Biochemist: The target is a nucleotidyl transferase domain-containing protein.

Its sequence is: MRYIFLVAGEGSRLHPLTLKQPKSCYKLDKNTTVLQRMIHLIRRYDADADIVAVTGFMHNVIEDELGLDIKCIFNPFYKVTNSIASLWFVKEYLETDQVVIINGDIVMSDSLVKNLLCKAVTRPYVLIDTSIKINGDYNVEVSGDRILVMSKKLDTYKGEYAGVSKLDRESAMKLKICVEKMVDQGMYDQWYENALVQMIFDEDFNLFFEDISEYSWTEVDCVSDLLKAKEIHMDSWVKV

The starting minibinder is: RRRRELYQALRQALAQLRRLLRRSGGGNSRHVRFIVRLLERSIKYLSDNDDDDDDDEDAAEELLLYARRFVRRLRR

The two are predicted to dock like this:
Amino acid sequence: MRYIFLVAGEGSRLHPLTLKQPKSCYKLDKNTTVLQRMIHLIRRYDADADIVAVTGFMHNVIEDELGLDIKCIFNPFYKVTNSIASLWFVKEYLETDQVVIINGDIVMSDSLVKNLLCKAVTRPYVLIDTSIKINGDYNVEVSGDRILVMSKKLDTYKGEYAGVSKLDRESAMKLKICVEKMVDQGMYDQWYENALVQMIFDEDFNLFFEDISEYSWTEVDCVSDLLKAKEIHMDSWVKV
Amino acid sequence: RRRRELYQALRQALAQLRRLLRRSGGGNSRHVRFIVRLLERSIKYLSDNDDDDDDDEDAAEELLLYARRFVRRLRR
Repeated sequence: MRYIFLVAGEGSRLHPLTLKQPKSCYKLDKNTTVLQRMIHLIRRYDADADIVAVTGFMHNVIEDELGLDIKCIFNPFYKVTNSIASLWFVKEYLETDQVVIINGDIVMSDSLVKNLLCKAVTRPYVLIDTSIKINGDYNVEVSGDRILVMSKKLDTYKGEYAGVSKLDRESAMKLKICVEKMVDQGMYDQWYENALVQMIFDEDFNLFFEDISEYSWTEVDCVSDLLKAKEIHMDSWVKV
Repeated sequence: RRRRELYQALRQALAQLRRLLRRSGGGNSRHVRFIVRLLERSIKYLSDNDDDDDDDEDAAEELLLYARRFVRRLRR
């Protein structure tokens, strides 16, 4: 499968850490970053993995950490854009039979990568966590096995979006067209997932979901998240 | 000084892209209009920014390299 990592976001300082750097570059051990861990696990469970990264802030640092066999595409406008524009810069890579679009600040357990992230795509779906009961960054309302809407502000919701979309060929092509339209209309400073929501409402698009609440995972937004990410890493890495 | 020179060079690259957009017409104009729009927004953001963050100057330098490469590609 093809895996598109969105790592073009502006860096942050995780208090009390003083250096501003990309979230994907935080170390989980002395030799392994957030992004390196995810790529290593994907390659373990998908021998045909085709990995693409969209970079922005400190893109040379990210490129050096990934090495020469990872395709890196630079979004030079990362100061004034968000993930929809980053996806636009790699929109030709949506022309494939199976694609996984992943936020670059996510750490997953080995079993989550093996059993779900690298699982073959038979229908379009996103990953959600139904154990999250507090207002998250992007909440999800469902009907049966389908997504009704994803939004920052919902009165009722099933769970939180977990930063992963998995698309078949038809869905990836629809997403490409939708992203091109939205960007052409000046909508370049928003999340690409808003294009998936637009497709649900405008194109009778069926988007499904898989609940990952039984797996260990985290995004890295603060120091406590980084500590959780390190715990997840050490549990998997030591077993091998 | 470095910042001022970068913004002047960025505005020159923008002017070149605007001329190429007017001259080219047709198939690539949507793509070029998008890049022009983003370049305009980026120059405004960086020039209006009172933040003394050094990564804004690095961003401007990377943006200039991209814009100049893009201009060269369109001159064919």

Structural biologist: The structures, and every verdict on whether binding rises, falls or holds, are computed rather than measured.

Biochemist: In the binder's second helix, Arg30 lies against the target's Asp184 and forms a salt bridge with it. Would Arg30→Ile hurt binding?

Structural biologist: Yes, it's predicted to hurt badly, leaving no reliable bound arrangement. Isoleucine is short and uncharged, so losing the pairing with that acidic side chain is the likely cause.

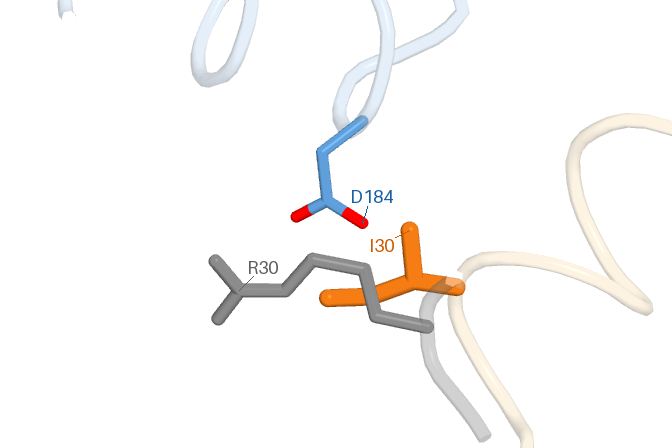
Arg30→Ile beside target Asp184, with the old side chain gray, the new one orange and target residues blue. Each close-up shows one of several predicted models, with close polar atoms joined by dashes; only those that persist from model to model count as bonds in the text.

Biochemist: Leu38, in the same helix, rests against target Phe77, Thr81 and Tyr188. Does Leu38→Tyr strengthen binding?

Structural biologist: No, predicted binding gets much weaker, and the binder's placement becomes uncertain. A large ring with a polar tip probably fits poorly among those residues.

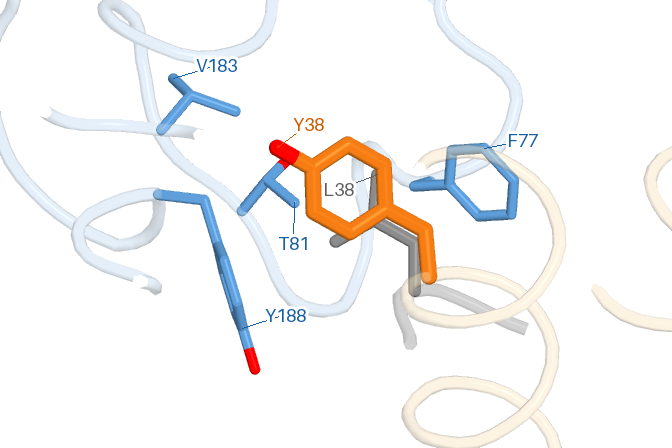
Leu38→Tyr with target Phe77, Thr81, Val183 and Tyr188.

Biochemist: Should I expect Leu38→Ala with Asp56→Phe to leave binding intact, or change it? Asp56, in the third helix, forms a salt bridge with target Lys79.

Structural biologist: Expect a large change for the worse, with no dependable pose to inspect. One edit removes hydrophobic surface and the other trades a charge for a bulky ring, but I can't tell whether either alone is responsible.

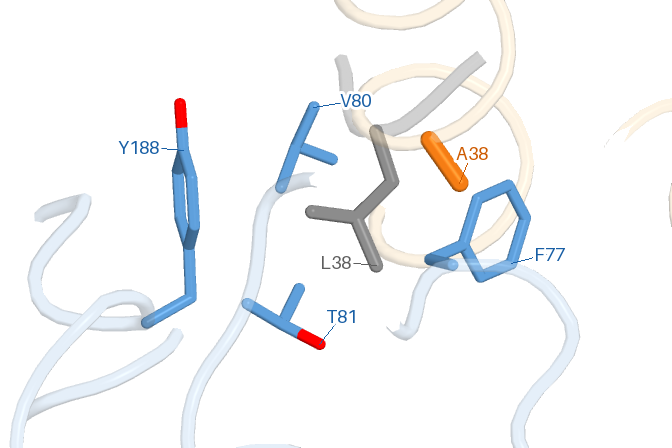
Leu38→Ala laid onto the baseline's pose, with target Phe77, Val80, Thr81 and Tyr188.

Biochemist: Binder His31 touches target Trp88, while Glu62, in the third helix, hydrogen-bonds to target His59 and leans on both it and Phe74. Would His31→Lys with Glu62→Gln hurt?

Structural biologist: No, the prediction shows no real effect. Lysine still meets Trp88, and glutamine keeps the hydrogen bond and the Phe74 contact, suggesting that position 62 can do without a charge. Binder Phe34 and Arg41 pick up contacts without evident benefit, and the starting design remains the baseline.

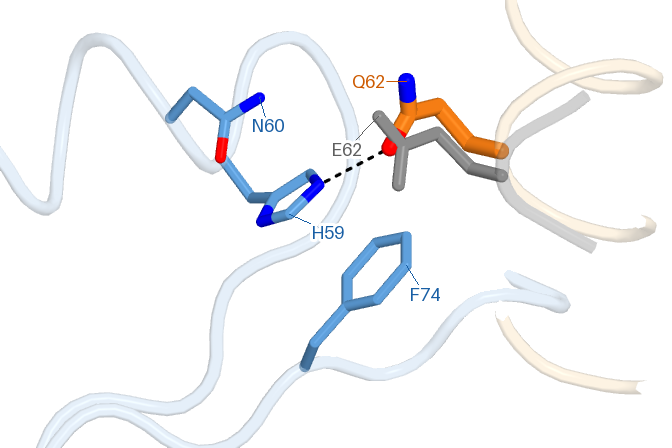
Glu62→Gln with target His59, Asn60 and Phe74.

Biochemist: The binder's loop residue Asn28 has no lasting target contact, and Ser42, in the second helix, only grazes target Phe77 and Val80. Does Asn28→Asp with Ser42→Ala strengthen binding?

Structural biologist: No, modelled binding stays about the same, so neither is kept. The aspartate finds no steady partner and the alanine grazes the same pair. Some contacts shift elsewhere, but both positions seem peripheral.

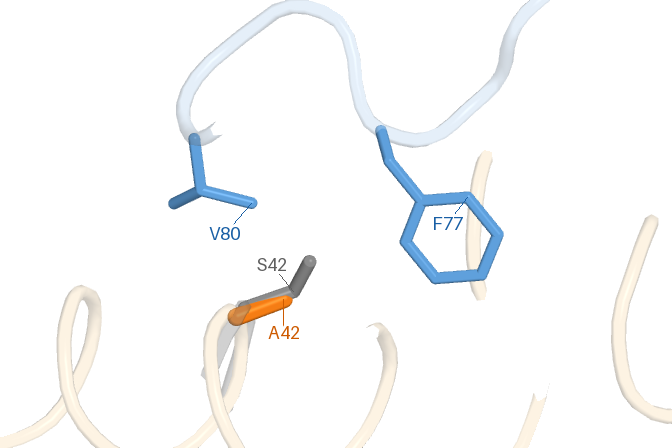
Ser42→Ala with target Phe77 and Val80.

Biochemist: Leu39, in the second helix, just brushes target Phe77. Should I expect Leu39→Ala, together with Glu62→Asp at the contact with target His59 and Phe74, to change binding?

Structural biologist: Yes, the predicted change is much for the worse. Asp62 keeps the hydrogen bond and still meets Phe74, but binder Arg37 loses target Tyr188, and binder Leu63 loses target Pro76. Leu39 may brace the helices, or the shorter acid may pull the binder out of position.

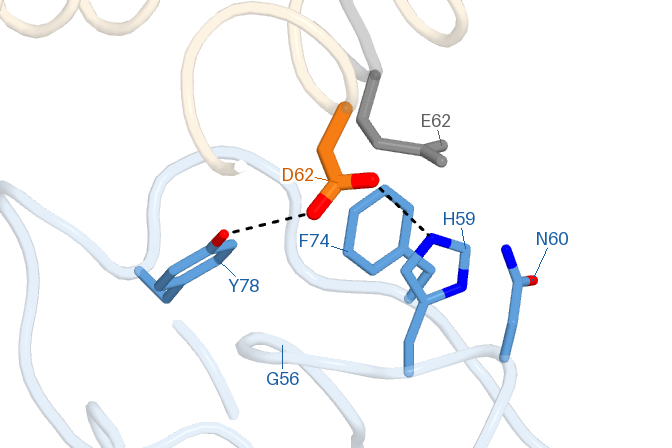
Glu62→Asp with target residues including His59, Asn60 and Phe74.

Biochemist: Phe34, in the second helix, nestles among target Trp88, Val183 and Tyr188. Would Phe34→Trp, again with Glu62→Asp, hurt?

Structural biologist: Yes, it's predicted to hurt. Tryptophan additionally reaches target Ala85 and Phe89 and hydrogen-bonds to the Val183 backbone, while Asp62 behaves as before. However, binder Ile35 loses Phe89 and binder Arg37 loses Tyr188. The bigger ring may displace its neighbours, though the aspartate, shared with the previous variant, is also suspect.

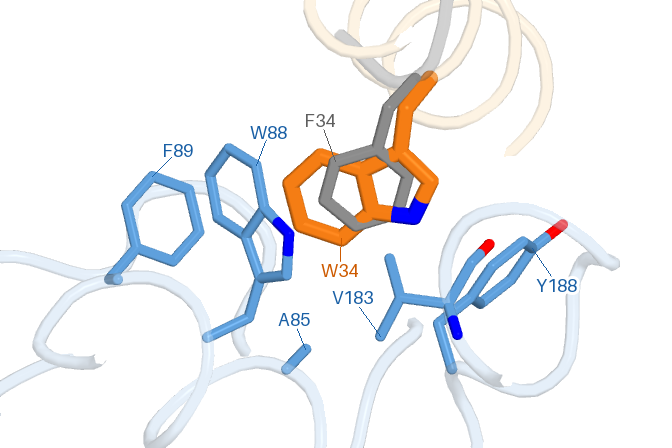
Phe34→Trp with target Ala85, Trp88, Phe89, Val183 and Tyr188.

Biochemist: Binder Arg30 pairs with target Asp184, and the binder's loop residue Asp53 with target Lys20. Does Arg30→Asp with Asp53→Tyr strengthen binding?

Structural biologist: No, computed binding gets weaker. Asp30 puts a negative charge close to Asp184, Tyr53 makes no stable contact, and binder Asp55 slips off target Phe57. Repulsion and the lost salt bridges plausibly contribute, in unknown shares.

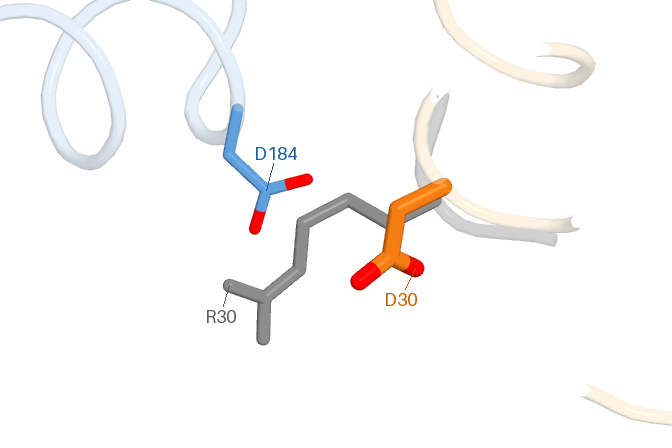
Arg30→Asp beside target Asp184.

Biochemist: Tyr66, in the third helix, covers target Pro76 and Phe77, and binder Leu39 skims that same Phe77. Should Leu39→Gln with Tyr66→Met leave binding intact, or change it?

Structural biologist: Change it, greatly for the worse in the prediction, which gives no trustworthy pose. A polar residue at 39 could disturb hydrophobic packing, and methionine lacks tyrosine's flat face. Either could be responsible.

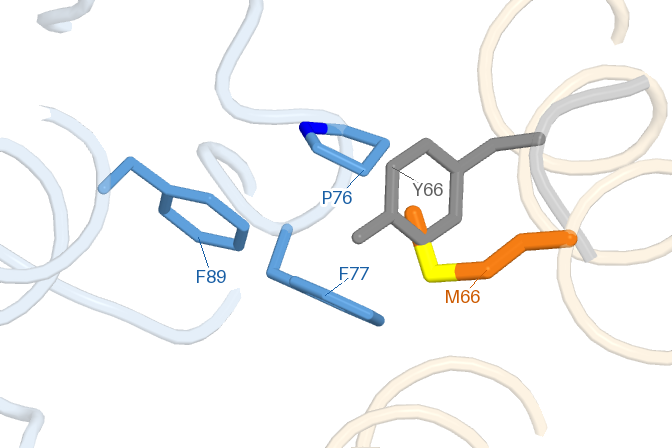
Tyr66→Met with target Pro76, Phe77 and Phe89.

Biochemist: Asp55, in the third helix, forms salt bridges with target Lys20 and Lys79 and touches Phe57. Would Asp55→Glu with Tyr66→Met hurt?

Structural biologist: Yes, it's predicted to hurt severely, and again the binder can't be placed reliably. The recurrence of Tyr66→Met suggests that the ring matters against the target's Pro76 loop, but neither variant isolates that edit.

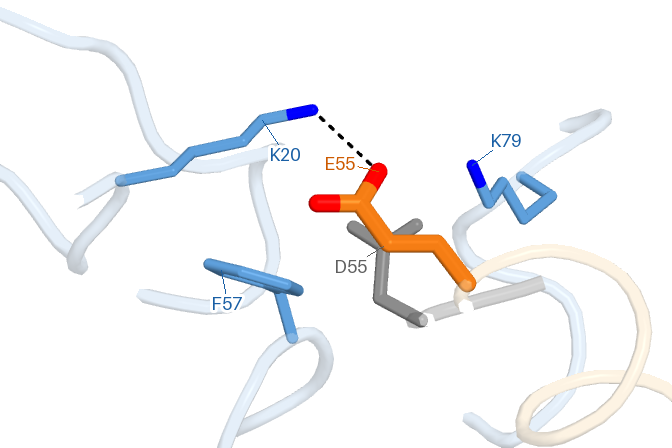
Asp55→Glu with target Lys20, Phe57 and Lys79.

Biochemist: Leu63, also in the third helix, sits against target Pro76 and Phe77. Does Leu63→Ile strengthen binding?

Structural biologist: Yes, it strengthens predicted binding, and this variant becomes the baseline. Isoleucine touches the same pair. Elsewhere, binder Phe34 and Leu38 gain target Phe89 and binder Arg41 hydrogen-bonds to the backbone of target Val80, while binder Asp55 leaves target Phe57. Branching nearer the backbone may seat the helices better, though some of these contacts also appear in variants that bring no gain.

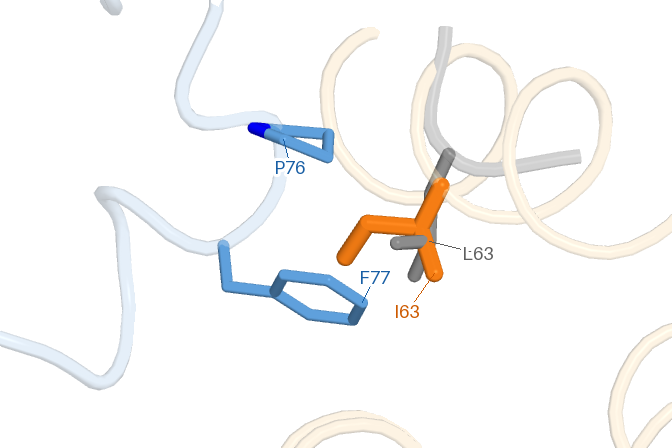
Leu63→Ile with target Pro76 and Phe77.

Biochemist: Arg37, in the second helix, hydrogen-bonds to the backbone of target Asp184 and lies against Tyr188. Ala67, in the third, has no regular target contact. Should I expect Arg37→Gly with Ala67→Leu to leave binding intact, or change it?

Structural biologist: Expect a change for the better, and both edits join the baseline. Gly37 only skims Tyr188, and Leu67 only skims target Phe77. However, binder Arg30 gains a salt bridge with target Glu180, and binder Phe34 reaches target Ala85. Removing the long arginine may let the helix settle, or leucine may firm up the binder's packing; neither can take the credit alone.

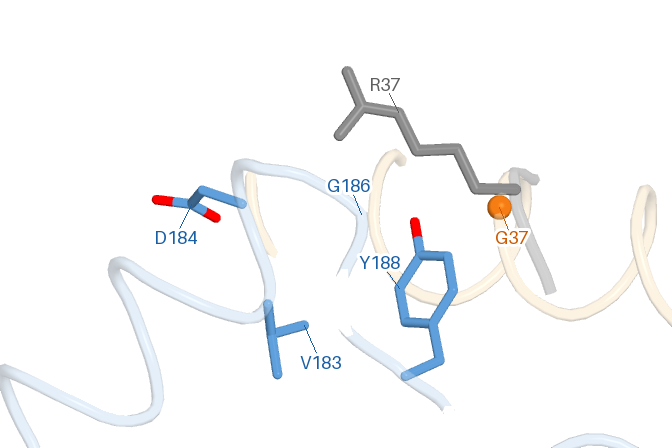
Arg37→Gly with target Val183, Asp184, Gly186 and Tyr188.

Biochemist: Binder Arg30 now pairs with target Glu180 and Asp184 and touches Trp88. Tyr45, further along its helix, rests on target Lys79 and Val80. Would Arg30→Ile with Tyr45→Leu hurt?

Structural biologist: Yes, it's predicted to hurt. Leu45 keeps the tyrosine's partners, but Ile30 has no steady hold, and binder Phe34 and Ile35 lose some packing. Binder Arg33 takes up a salt bridge with Asp184, apparently without making up the difference. Losing Arg30 is the likelier cause, given its effect in the starting design.

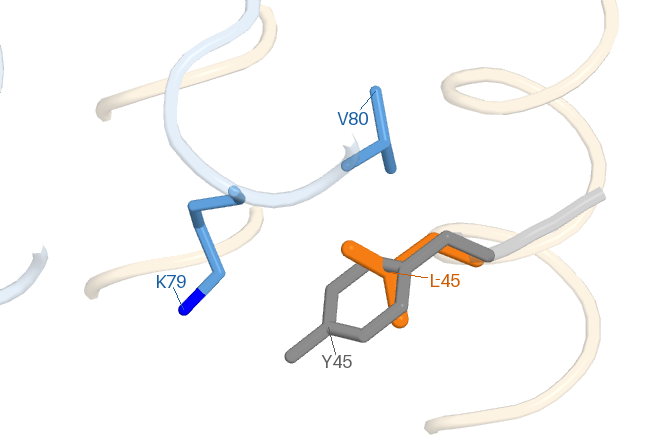
Tyr45→Leu with target Lys79 and Val80.

Biochemist: Binder Phe34 is now surrounded by target Ala85, Trp88, Phe89, Val183 and Tyr188, and binder Asp56 still pairs with target Lys79. Does Phe34→Tyr with Asp56→Asn strengthen binding?

Structural biologist: No, modelled binding gets far weaker. Tyr34 loses Ala85, Asn56 offers Lys79 a hydrogen bond in place of the salt bridge, and binder Leu38 loses target Thr81. I suspect the cost of burying a hydroxyl in a hydrophobic pocket, although the lost charge may contribute.

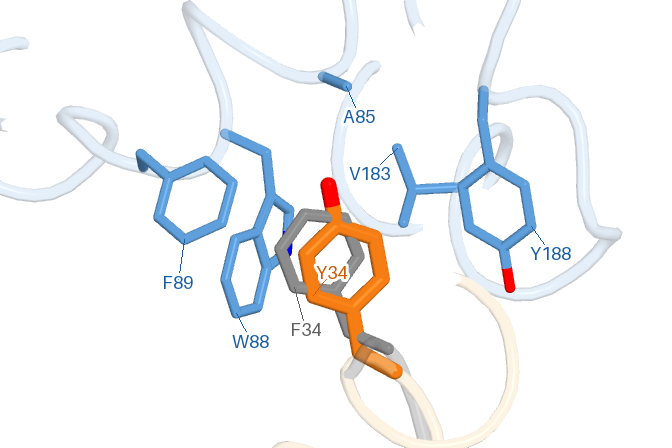
Phe34→Tyr with target Ala85, Trp88, Phe89, Val183 and Tyr188.

Biochemist: Binder Leu38 touches target Phe77, Thr81, Phe89 and Tyr188, and binder Ile63 touches target Pro76 and Phe77. Should Leu38→Tyr with Ile63→Tyr leave binding intact, or change it?

Structural biologist: It's predicted to change sharply for the worse, with no convincing bound structure. The added rings probably crowd Phe77. Leu38→Tyr alone has a similar effect in the starting design, so this says little about position 63.

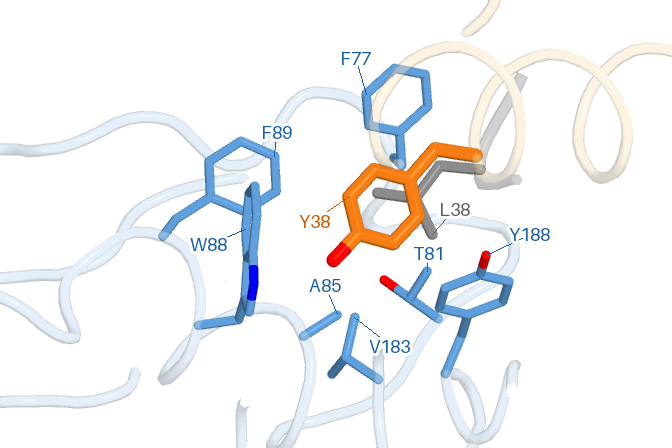
Leu38→Tyr with target residues including Phe77, Thr81, Phe89 and Tyr188.

Biochemist: Binder Tyr45 lies on target Lys79 and Val80, and binder Asp56 pairs with that lysine. Would Tyr45→Leu with Asp56→Leu hurt?

Structural biologist: No, likely no real effect according to the prediction, and the baseline stands. Leu45 retains both contacts, while Leu56 hardly reaches the lysine. The ring and the salt bridge both seem dispensable, which points further toward Arg30→Ile and Phe34→Tyr as the harmful edits in their pairs.

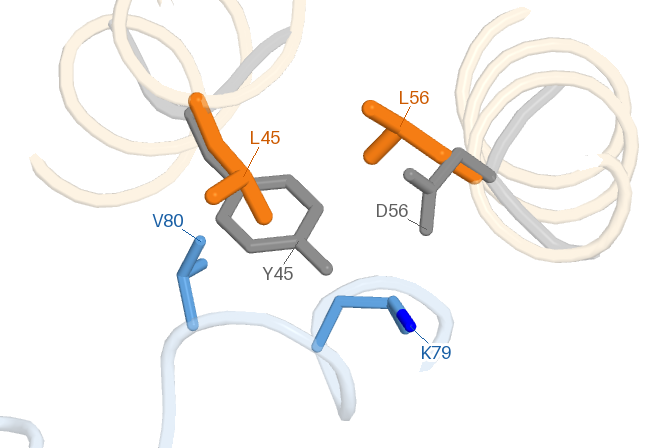
Tyr45→Leu and Asp56→Leu with target Lys79 and Val80.

Biochemist: Does Leu38→Ala alone strengthen binding, trimming the side chain that meets target Phe77, Thr81, Phe89 and Tyr188?

Structural biologist: No, computed binding stays about the same, and leucine is retained. Alanine touches only Phe77, which binder Tyr66 now loses, so the contacts don't explain the tolerance. Too much bulk here seems costlier than too little. The earlier loss with Leu38→Ala may reflect the accompanying Asp56→Phe, or a less forgiving baseline.

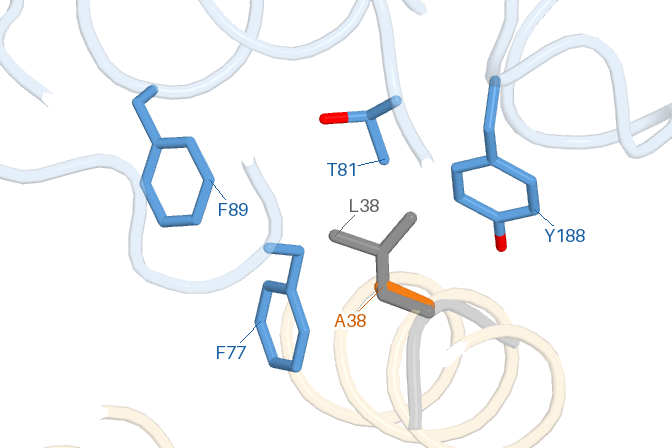
Leu38→Ala with target Phe77, Thr81, Phe89 and Tyr188.

Biochemist: Asp51 sits in a binder loop with no persistent target contact. Should I expect Asp51→Asn to leave binding intact, or change it?

Structural biologist: Expect it to stay intact. Asparagine finds no partner either, so this charge probably matters little to the interface. The edit isn't carried forward.

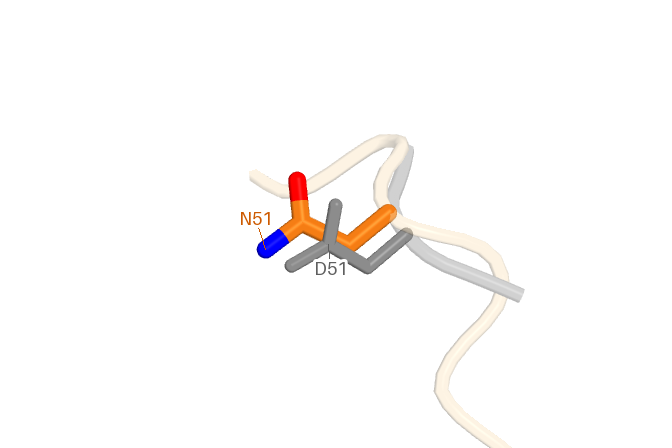
Asp51→Asn, with no target residue close enough to be drawn.

Biochemist: Which design comes out best overall?

Structural biologist: The one carrying Leu63→Ile, Arg37→Gly and Ala67→Leu. It's predicted to bind far better than the starting design, with a confidently modelled interface.

Its sequence is: RRRRELYQALRQALAQLRRLLRRSGGGNSRHVRFIVGLLERSIKYLSDNDDDDDDDEDAAEEILLYLRRFVRRLRR

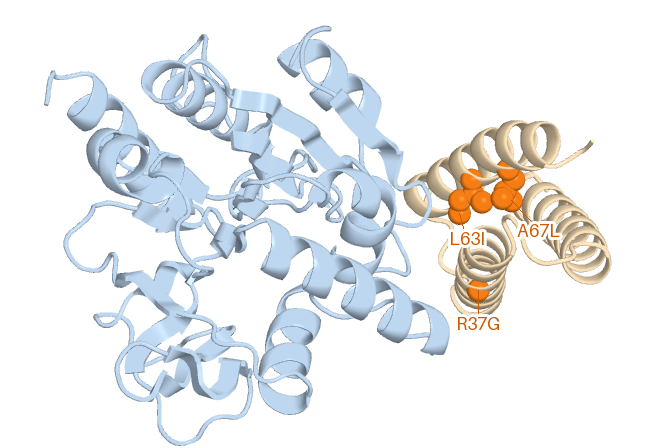
The whole final complex, with the target pale blue, the binder pale orange and the side chains changed by Arg37→Gly, Leu63→Ile and Ala67→Leu as orange spheres.

Biochemist: So what does this target want from a binder?

Structural biologist: The predictions favor a closely fitted hydrophobic face with charges at its rim. On the binder's second helix, that means phenylalanine at 34, in the pocket formed by target Ala85, Trp88, Phe89, Val183 and Tyr188, with binder Ile35 and leucine or alanine at 38 against target Phe77. They also favor arginine at 30, facing target Glu180 and Asp184. Binder Arg41 engages target Val80, Tyr188 and Asp189, though no edit tests it.

On the third helix, they favor isoleucine at 63 and probably tyrosine at 66 over target Pro76 and Phe77, with glutamate or glutamine at 62 to hydrogen-bond to target His59. Binder Gly37 and Leu67 are favored as a pair, while positions 45 and 56 both accept leucine.

The clearest things to avoid in the binder are tyrosine at 38 and giving up Arg30. Paired edits also argue, less firmly, against larger or more polar rings at 34, small or polar replacements for Leu39, aspartate at 62 and methionine at 66. Added contacts alone don't guarantee better predicted binding, so each side chain is best judged by how it lets its neighbours fit too.